Side-chain changes in a minibinder against CutA

The target is the bacterial divalent-cation tolerance protein CutA: MLDKNTVTHAAPDAVVVLCTAPDEATAQELAAKALGEQLAACVTLLPGATSLYYWEGKLEQEYEVQMVLKSDTARQQALLTCLKTHHPYQTPELLVIPVIHGDEDYLSWLNASLR

The starting minibinder is: GNEYAARFEGMSLERVRRKLRRFMEKMEEILEKMLAGEASAGDREAFEVGIEWYKSFTAYFEEYGEPEDAELVEALDELFEALLANR

The two are predicted to dock like this:
Amino acid sequence: MLDKNTVTHAAPDAVVVLCTAPDEATAQELAAKALGEQLAACVTLLPGATSLYYWEGKLEQEYEVQMVLKSDTARQQALLTCLKTHHPYQTPELLVIPVIHGDEDYLSWLNASLR
Amino acid sequence: GNEYAARFEGMSLERVRRKLRRFMEKMEEILEKMLAGEASAGDREAFEVGIEWYKSFTAYFEEYGEPEDAELVEALDELFEALLANR
């Protein structure tokens, strides 16, 4: 039984996880897994991303889908594990960004979706 | 139809070659853990997911591969023979 009279003014528990997928089908499969396991409340897929980086002294270019997954601190590790396990790459992009502030109604919806 | 090859529809052969090499790196690490008796349940699940990727790459290179890709595809097949033998 949670005390609904407890008021917090701290930053929300919400996080955004960034992950890139090698193609749109993979991005949709990862999103479906994360949503179906209730590890993310919402996943936004941004196709057409180009990633540039140096690898062994050469500038490399990858064409990817950027995933933006909305979750919370309680679930962030399980979400990272889920994404890593089902991702075809050994070291995919997996970054957690804490949400320092957000719209109250949206955050309430996010928390309810994660339950 | 060949739904496995369709995963990479619209991609250049060079892009698919690069994706295959990155995929093989992951599967090679899983095999090393299996052979050492150190594969976790998560590693084994990743391998099972990887079977669908193997089908997709195999179908793609059968349809669109060039002669110089034969060595890479052979390495992929040998890798999956070993993974399946250690399943």

Every verdict on binding here comes from a predicted score for the interface, and the structures too are computed rather than measured.

1. What does E45Q do to the binder's third helix, where Glu45 rests against target Thr85 and hydrogen bonds to His86? Result: The design is inferior to the start by the score, and no reliable binding arrangement emerges. Glutamine has a similar shape but no charge, so the carboxylate may be what suits His86.

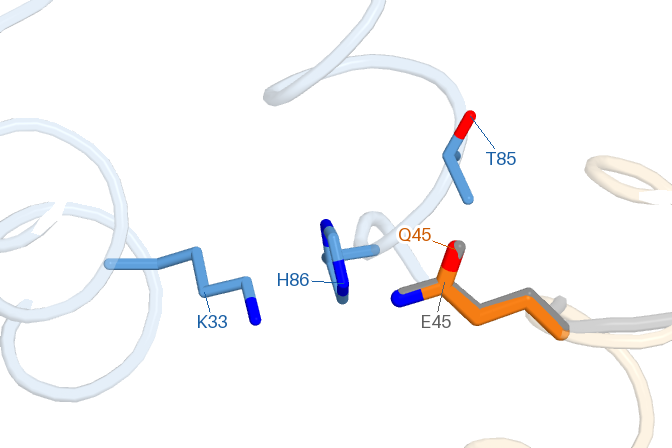
E45Q overlaid on the earlier pose, with the old side chain gray, the new one orange, and target Lys33, Thr85 and His86 blue. Only one of the repeated predictions is pictured each time, with dashes for its possible hydrogen bonds; the text goes by what most predictions agree on, which may be fewer bonds.

2. Binder Arg7, in the first helix, forms salt bridges with target Asp23 and Glu29 and a hydrogen bond with Thr26. How does R7Y fare? Result: By the score it is inferior, and its placement is uncertain. A neutral ring cannot make either salt bridge, which may contribute.

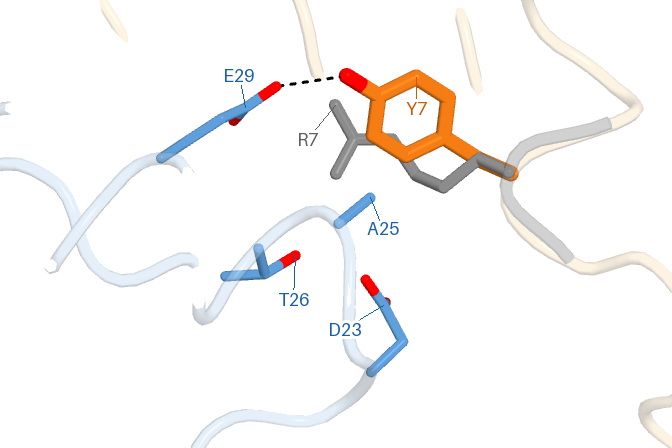
R7Y beside target Asp23, Ala25, Thr26 and Glu29.

3. What if R7H puts histidine in place of that salt-bridging arginine? Result: The score is about level, and the start remains the working design. His7 touches target Ala25 and hydrogen bonds to target Glu29, while binder Lys19 moves its salt bridge from target Glu62 to Asp23. Binder Arg15 also gains backbone hydrogen bonds to the target, so these rearrangements may offset what is lost.

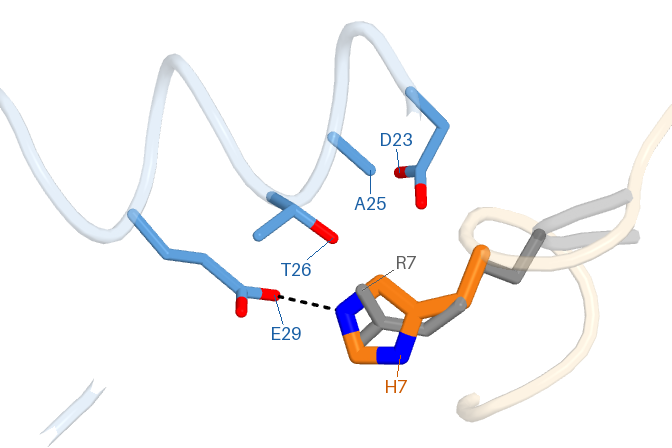
R7H with target Asp23, Ala25, Thr26 and Glu29.

4. And R7A, which cuts the same arginine, partner to target Asp23, Thr26 and Glu29, down to a methyl group? Result: This design scores as inferior, with no dependable pose. Alanine presumably offers this acidic patch neither the charge nor the hydrogen bond donor it can use.

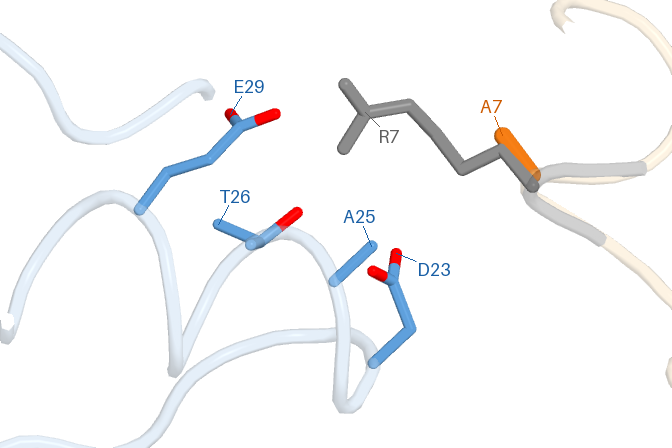
R7A near target Asp23, Ala25, Thr26 and Glu29.

5. In the binder's second helix, Arg15 leans on target Tyr63, while Lys26 hydrogen bonds to the backbone of target Lys84, Thr85 and His87 and lies against Tyr89 and Gln90. What happens with R15M and K26N together? Result: The pair is inferior by the score, and the complex is poorly defined. Asparagine may be too short to reach that backbone, but the two mutations cannot be separated here.

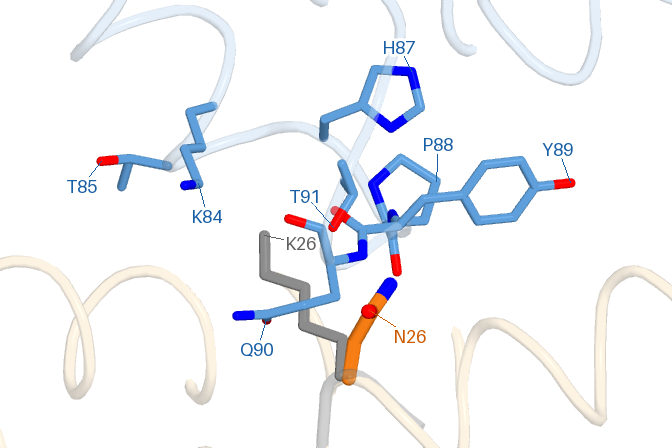
K26N overlaid on the earlier pose, near target Lys84, Thr85, His87, Tyr89 and Gln90.

6. Binder Glu29 hydrogen bonds to target Gln90, as binder Glu45 does to target His86. What comes of combining E29P and E45R? Result: The score marks the design as inferior, and its contacts cannot be read reliably. Proline tends to disrupt a helix and arginine reverses the charge at position 45, so either could be responsible.

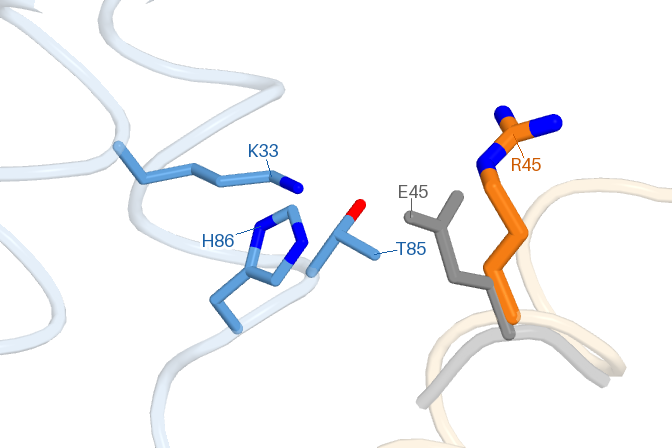
E45R beside target Lys33, Thr85 and His86.

7. Binder Ala46 sits against target Thr85. How does the larger side chain of A46L compare? Result: Leucine is inferior by the score, and the binder has no clear placement. A plausible reading is that the third helix lies too close to the target here to take extra bulk.

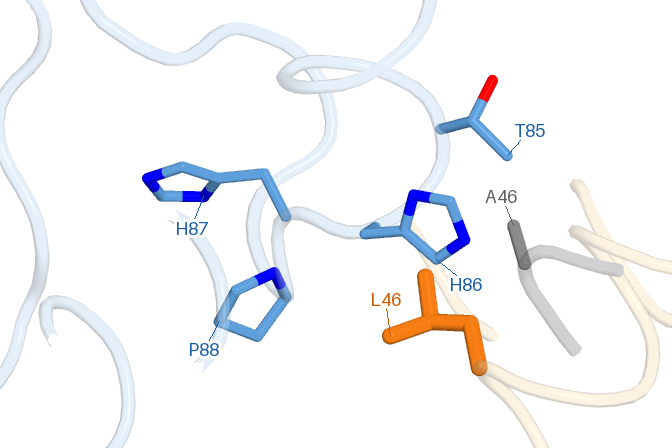
A46L with target Thr85, His86, His87 and Pro88.

8. What does K26S do on its own, replacing the lysine that bonds to the backbone of target Lys84, Thr85 and His87? Result: It comes out inferior by the score, without a trustworthy pose. Lysine can present a positive group to several backbone carbonyls at once, and serine probably lacks both the reach and the charge for that job.

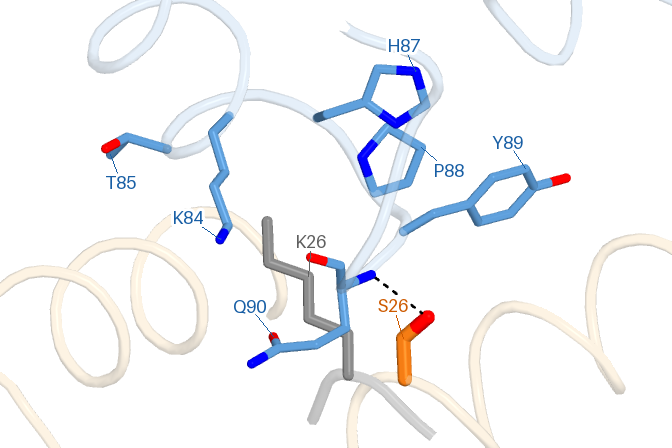
K26S near target Lys84, Thr85, His87, Tyr89 and Gln90.

9. Met11, in a binder loop, rests on target Asp23. What is the effect of M11W? Result: The design is inferior by the score, so the start is still the working design. The pose is unresolved, though a broad, rigid indole may fit here less easily than flexible methionine.

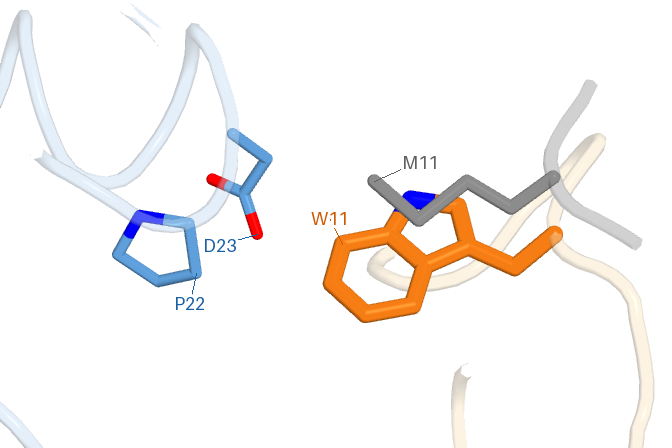
M11W beside target Pro22 and Asp23.

10. Binder Glu29 both touches and hydrogen bonds to target Gln90. How does the shorter, neutral side chain of E29N do? Result: It is superior by the score and becomes the working design. Asn29 keeps both interactions, and binder Arg18 gains a hydrogen bond to the backbone of target Gln61. The contact with Gln90 apparently needs no charge, and the shorter side chain may let the helix settle differently.

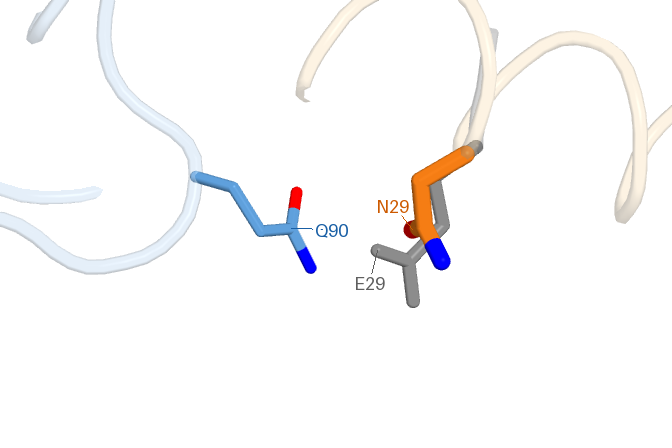
E29N next to target Gln90.

11. Binder Phe8 only grazes target Asp23, while binder Lys26 bonds to the target backbone around Thr85. What follows from F8K with K26M? Result: By the score, this is far inferior to the working design, and no convincing complex is predicted. Methionine has roughly lysine's length but cannot donate its hydrogen bonds. That explanation agrees with K26S, although F8K may share the blame.

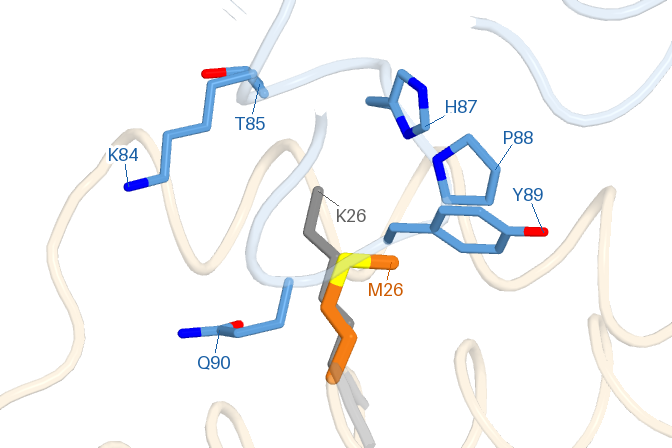
K26M overlaid on the earlier pose, with target Lys84, Thr85, His87, Tyr89 and Gln90.

12. Gly42, in the binder's third helix, makes only faint contact with target Thr85. What does adding a side chain through G42N do? Result: The design is superior by the score, and the mutation is carried forward. Asn42 merely brushes target Thr81 and Thr85, so the contacts do not explain the gain. Replacing flexible glycine might steady the helix.

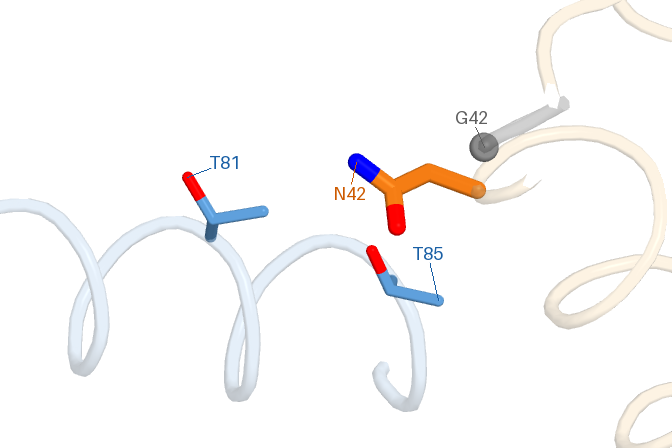
G42N near target Thr81 and Thr85.

13. Binder Trp53 now hydrogen bonds to target Thr26 and lies against it, His86, His87 and Pro88, while binder Thr58 has no lasting target contact. How do W53Y and T58S fare together? Result: The score rates the pair superior, and both join the working design. Tyr53 keeps the packing with Thr26 and Pro88 and hydrogen bonds to the backbone of His86, while Ser58 stays out of the interface. The new bond is a plausible cause, but neither mutation is tested alone.

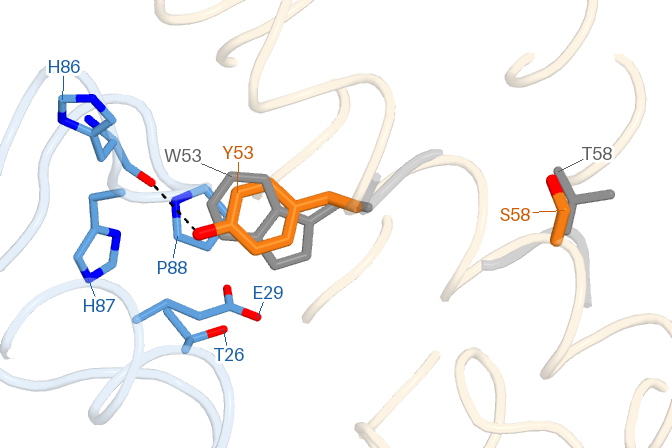
W53Y and T58S, with target Thr26, Glu29, His86, His87 and Pro88.

14. What happens when Y53A removes the binder's ring from between target Thr26, His86 and Pro88? Result: The design is far inferior by the score. Ala53 makes no consistent contact with the target, suggesting that tyrosine's packing, its hydrogen bond or both contribute substantially to predicted binding.

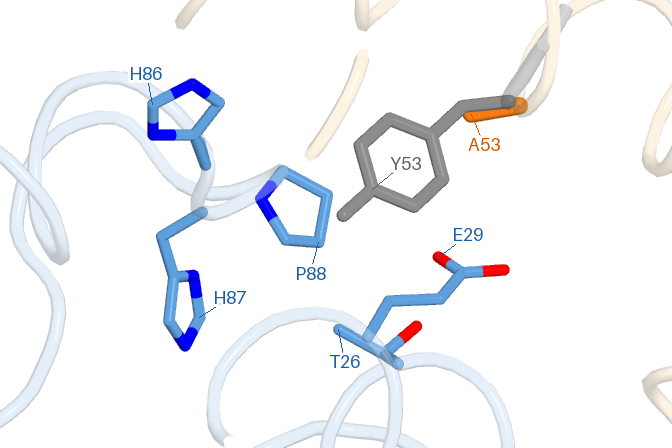
Y53A beside target Thr26, His86, His87 and Pro88.

15. Binder Arg7 still pairs with target Asp23 and Glu29, and binder Arg22 lies against target Tyr89. What do R7H and R22E do in combination? Result: Together they score as far inferior. His7 touches target Ala25 and hydrogen bonds to Thr26, but the salt bridges are gone. Glu22 keeps the Tyr89 contact while bringing a negative charge close to target Glu62. Lost attraction and added repulsion could both play a part.

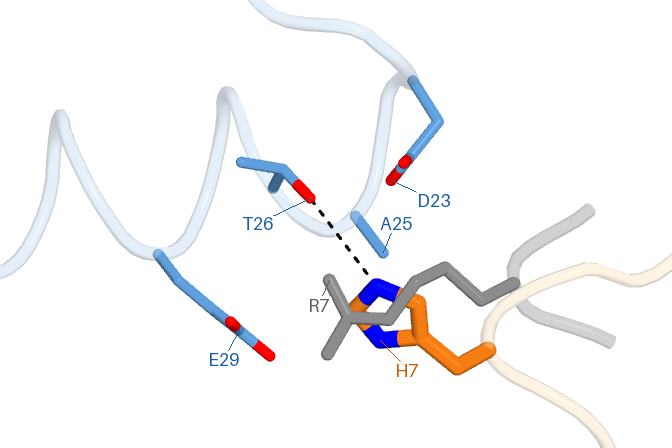
R7H near target Asp23, Ala25, Thr26 and Glu29.

16. Binder Met11 touches target Asp23, and binder Tyr53 meets target Thr26, His86 and Pro88. What about M11Y with Y53E? Result: The score puts this design down as far inferior. Tyr11 keeps the Asp23 contact and adds packing with target Tyr63 and a hydrogen bond to the Pro22 backbone. Glu53 still touches Pro88 but sits near the like charge of target Glu29. Given Y53A, losing the ring is the likelier cause, though M11Y is not tested separately.

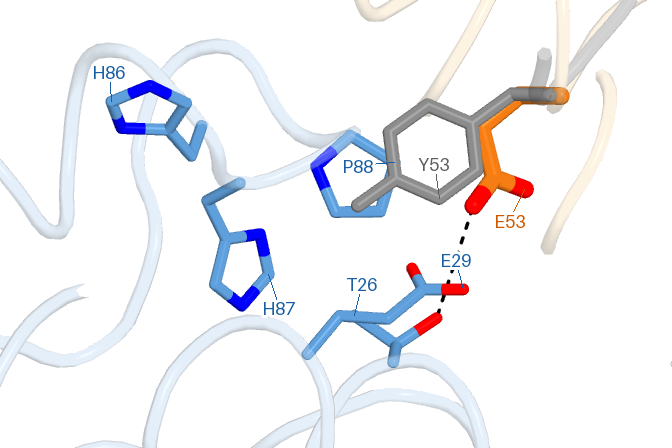
Y53E with target Thr26, Glu29, His86 and Pro88.

17. How does R7H alone do in the present working design, where Arg7 contacts target Asp23, Ala25, Thr26 and Glu29? Result: Here it is far inferior by the score. His7 touches and hydrogen bonds to Asp23 but forms no salt bridge, the probable cost. R7H can therefore cause a large drop without R22E. It made little difference in design 3, perhaps because other contacts compensated there, so tolerance in one background need not transfer to another.

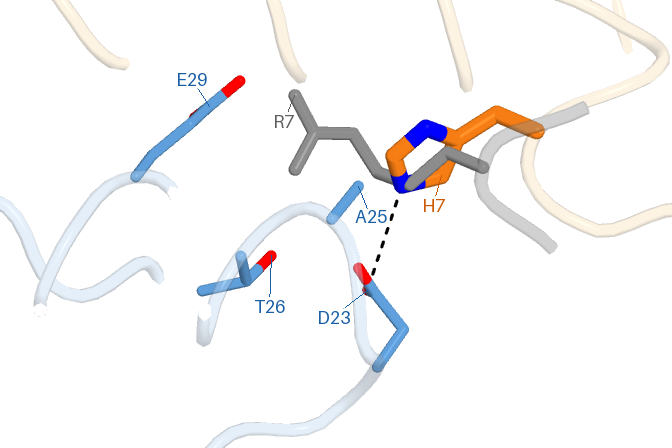
R7H beside target Asp23, Ala25, Thr26 and Glu29.

18. Binder Asn29 packs against target Gln90 and hydrogen bonds to it. What does N29T change? Result: The two designs are comparable by the score, and the working design keeps asparagine. Thr29 retains the packing without the hydrogen bond, which suggests that this bond contributes little.

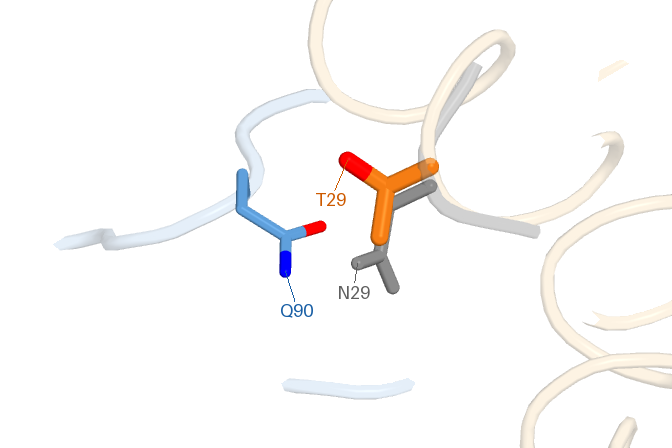
N29T next to target Gln90.

The best design overall is design 13, which carries E29N, G42N, W53Y and T58S. It is far superior to the start by the score, and its interface is predicted with confidence.

Its sequence is: GNEYAARFEGMSLERVRRKLRRFMEKMENILEKMLAGEASANDREAFEVGIEYYKSFSAYFEEYGEPEDAELVEALDELFEALLANR

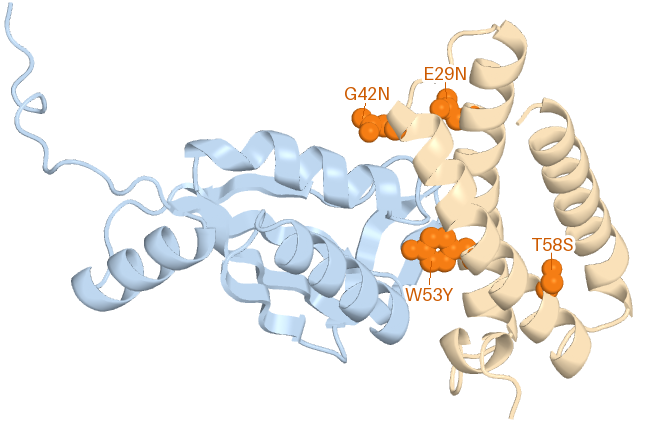
The whole final complex, with the target pale blue, the binder pale orange and the side chains that differ from the start as orange spheres.

What the predictions favor against CutA is, first, long, positive side chains facing its acids and backbone carbonyls. Binder Arg7 pairs with target Asp23 and Glu29, and binder Lys26 reaches the backbone of target Lys84, Thr85 and His87. Binder Arg18 and Lys19 add salt bridges at the target's Glu60 and Glu62 patch, although neither is mutated in these designs.

Along the binder's third helix, the predictions favor an aromatic ring at position 53 against target Thr26 and Pro88, with tyrosine also bonding to the His86 backbone. They prefer glutamate at 45, small alanine at 46, and asparagine over glycine at 42. Elsewhere on the binder, a short, neutral polar residue suits position 29 beside target Gln90, and methionine does better than tryptophan at 11. The changes to avoid are replacing Arg7 or Lys26, neutralizing Glu45, adding bulk at 46 and removing the ring at 53. Acids at binder positions 22 and 53, close to the target's own glutamates, also look unfavorable, though that evidence comes only from paired mutations.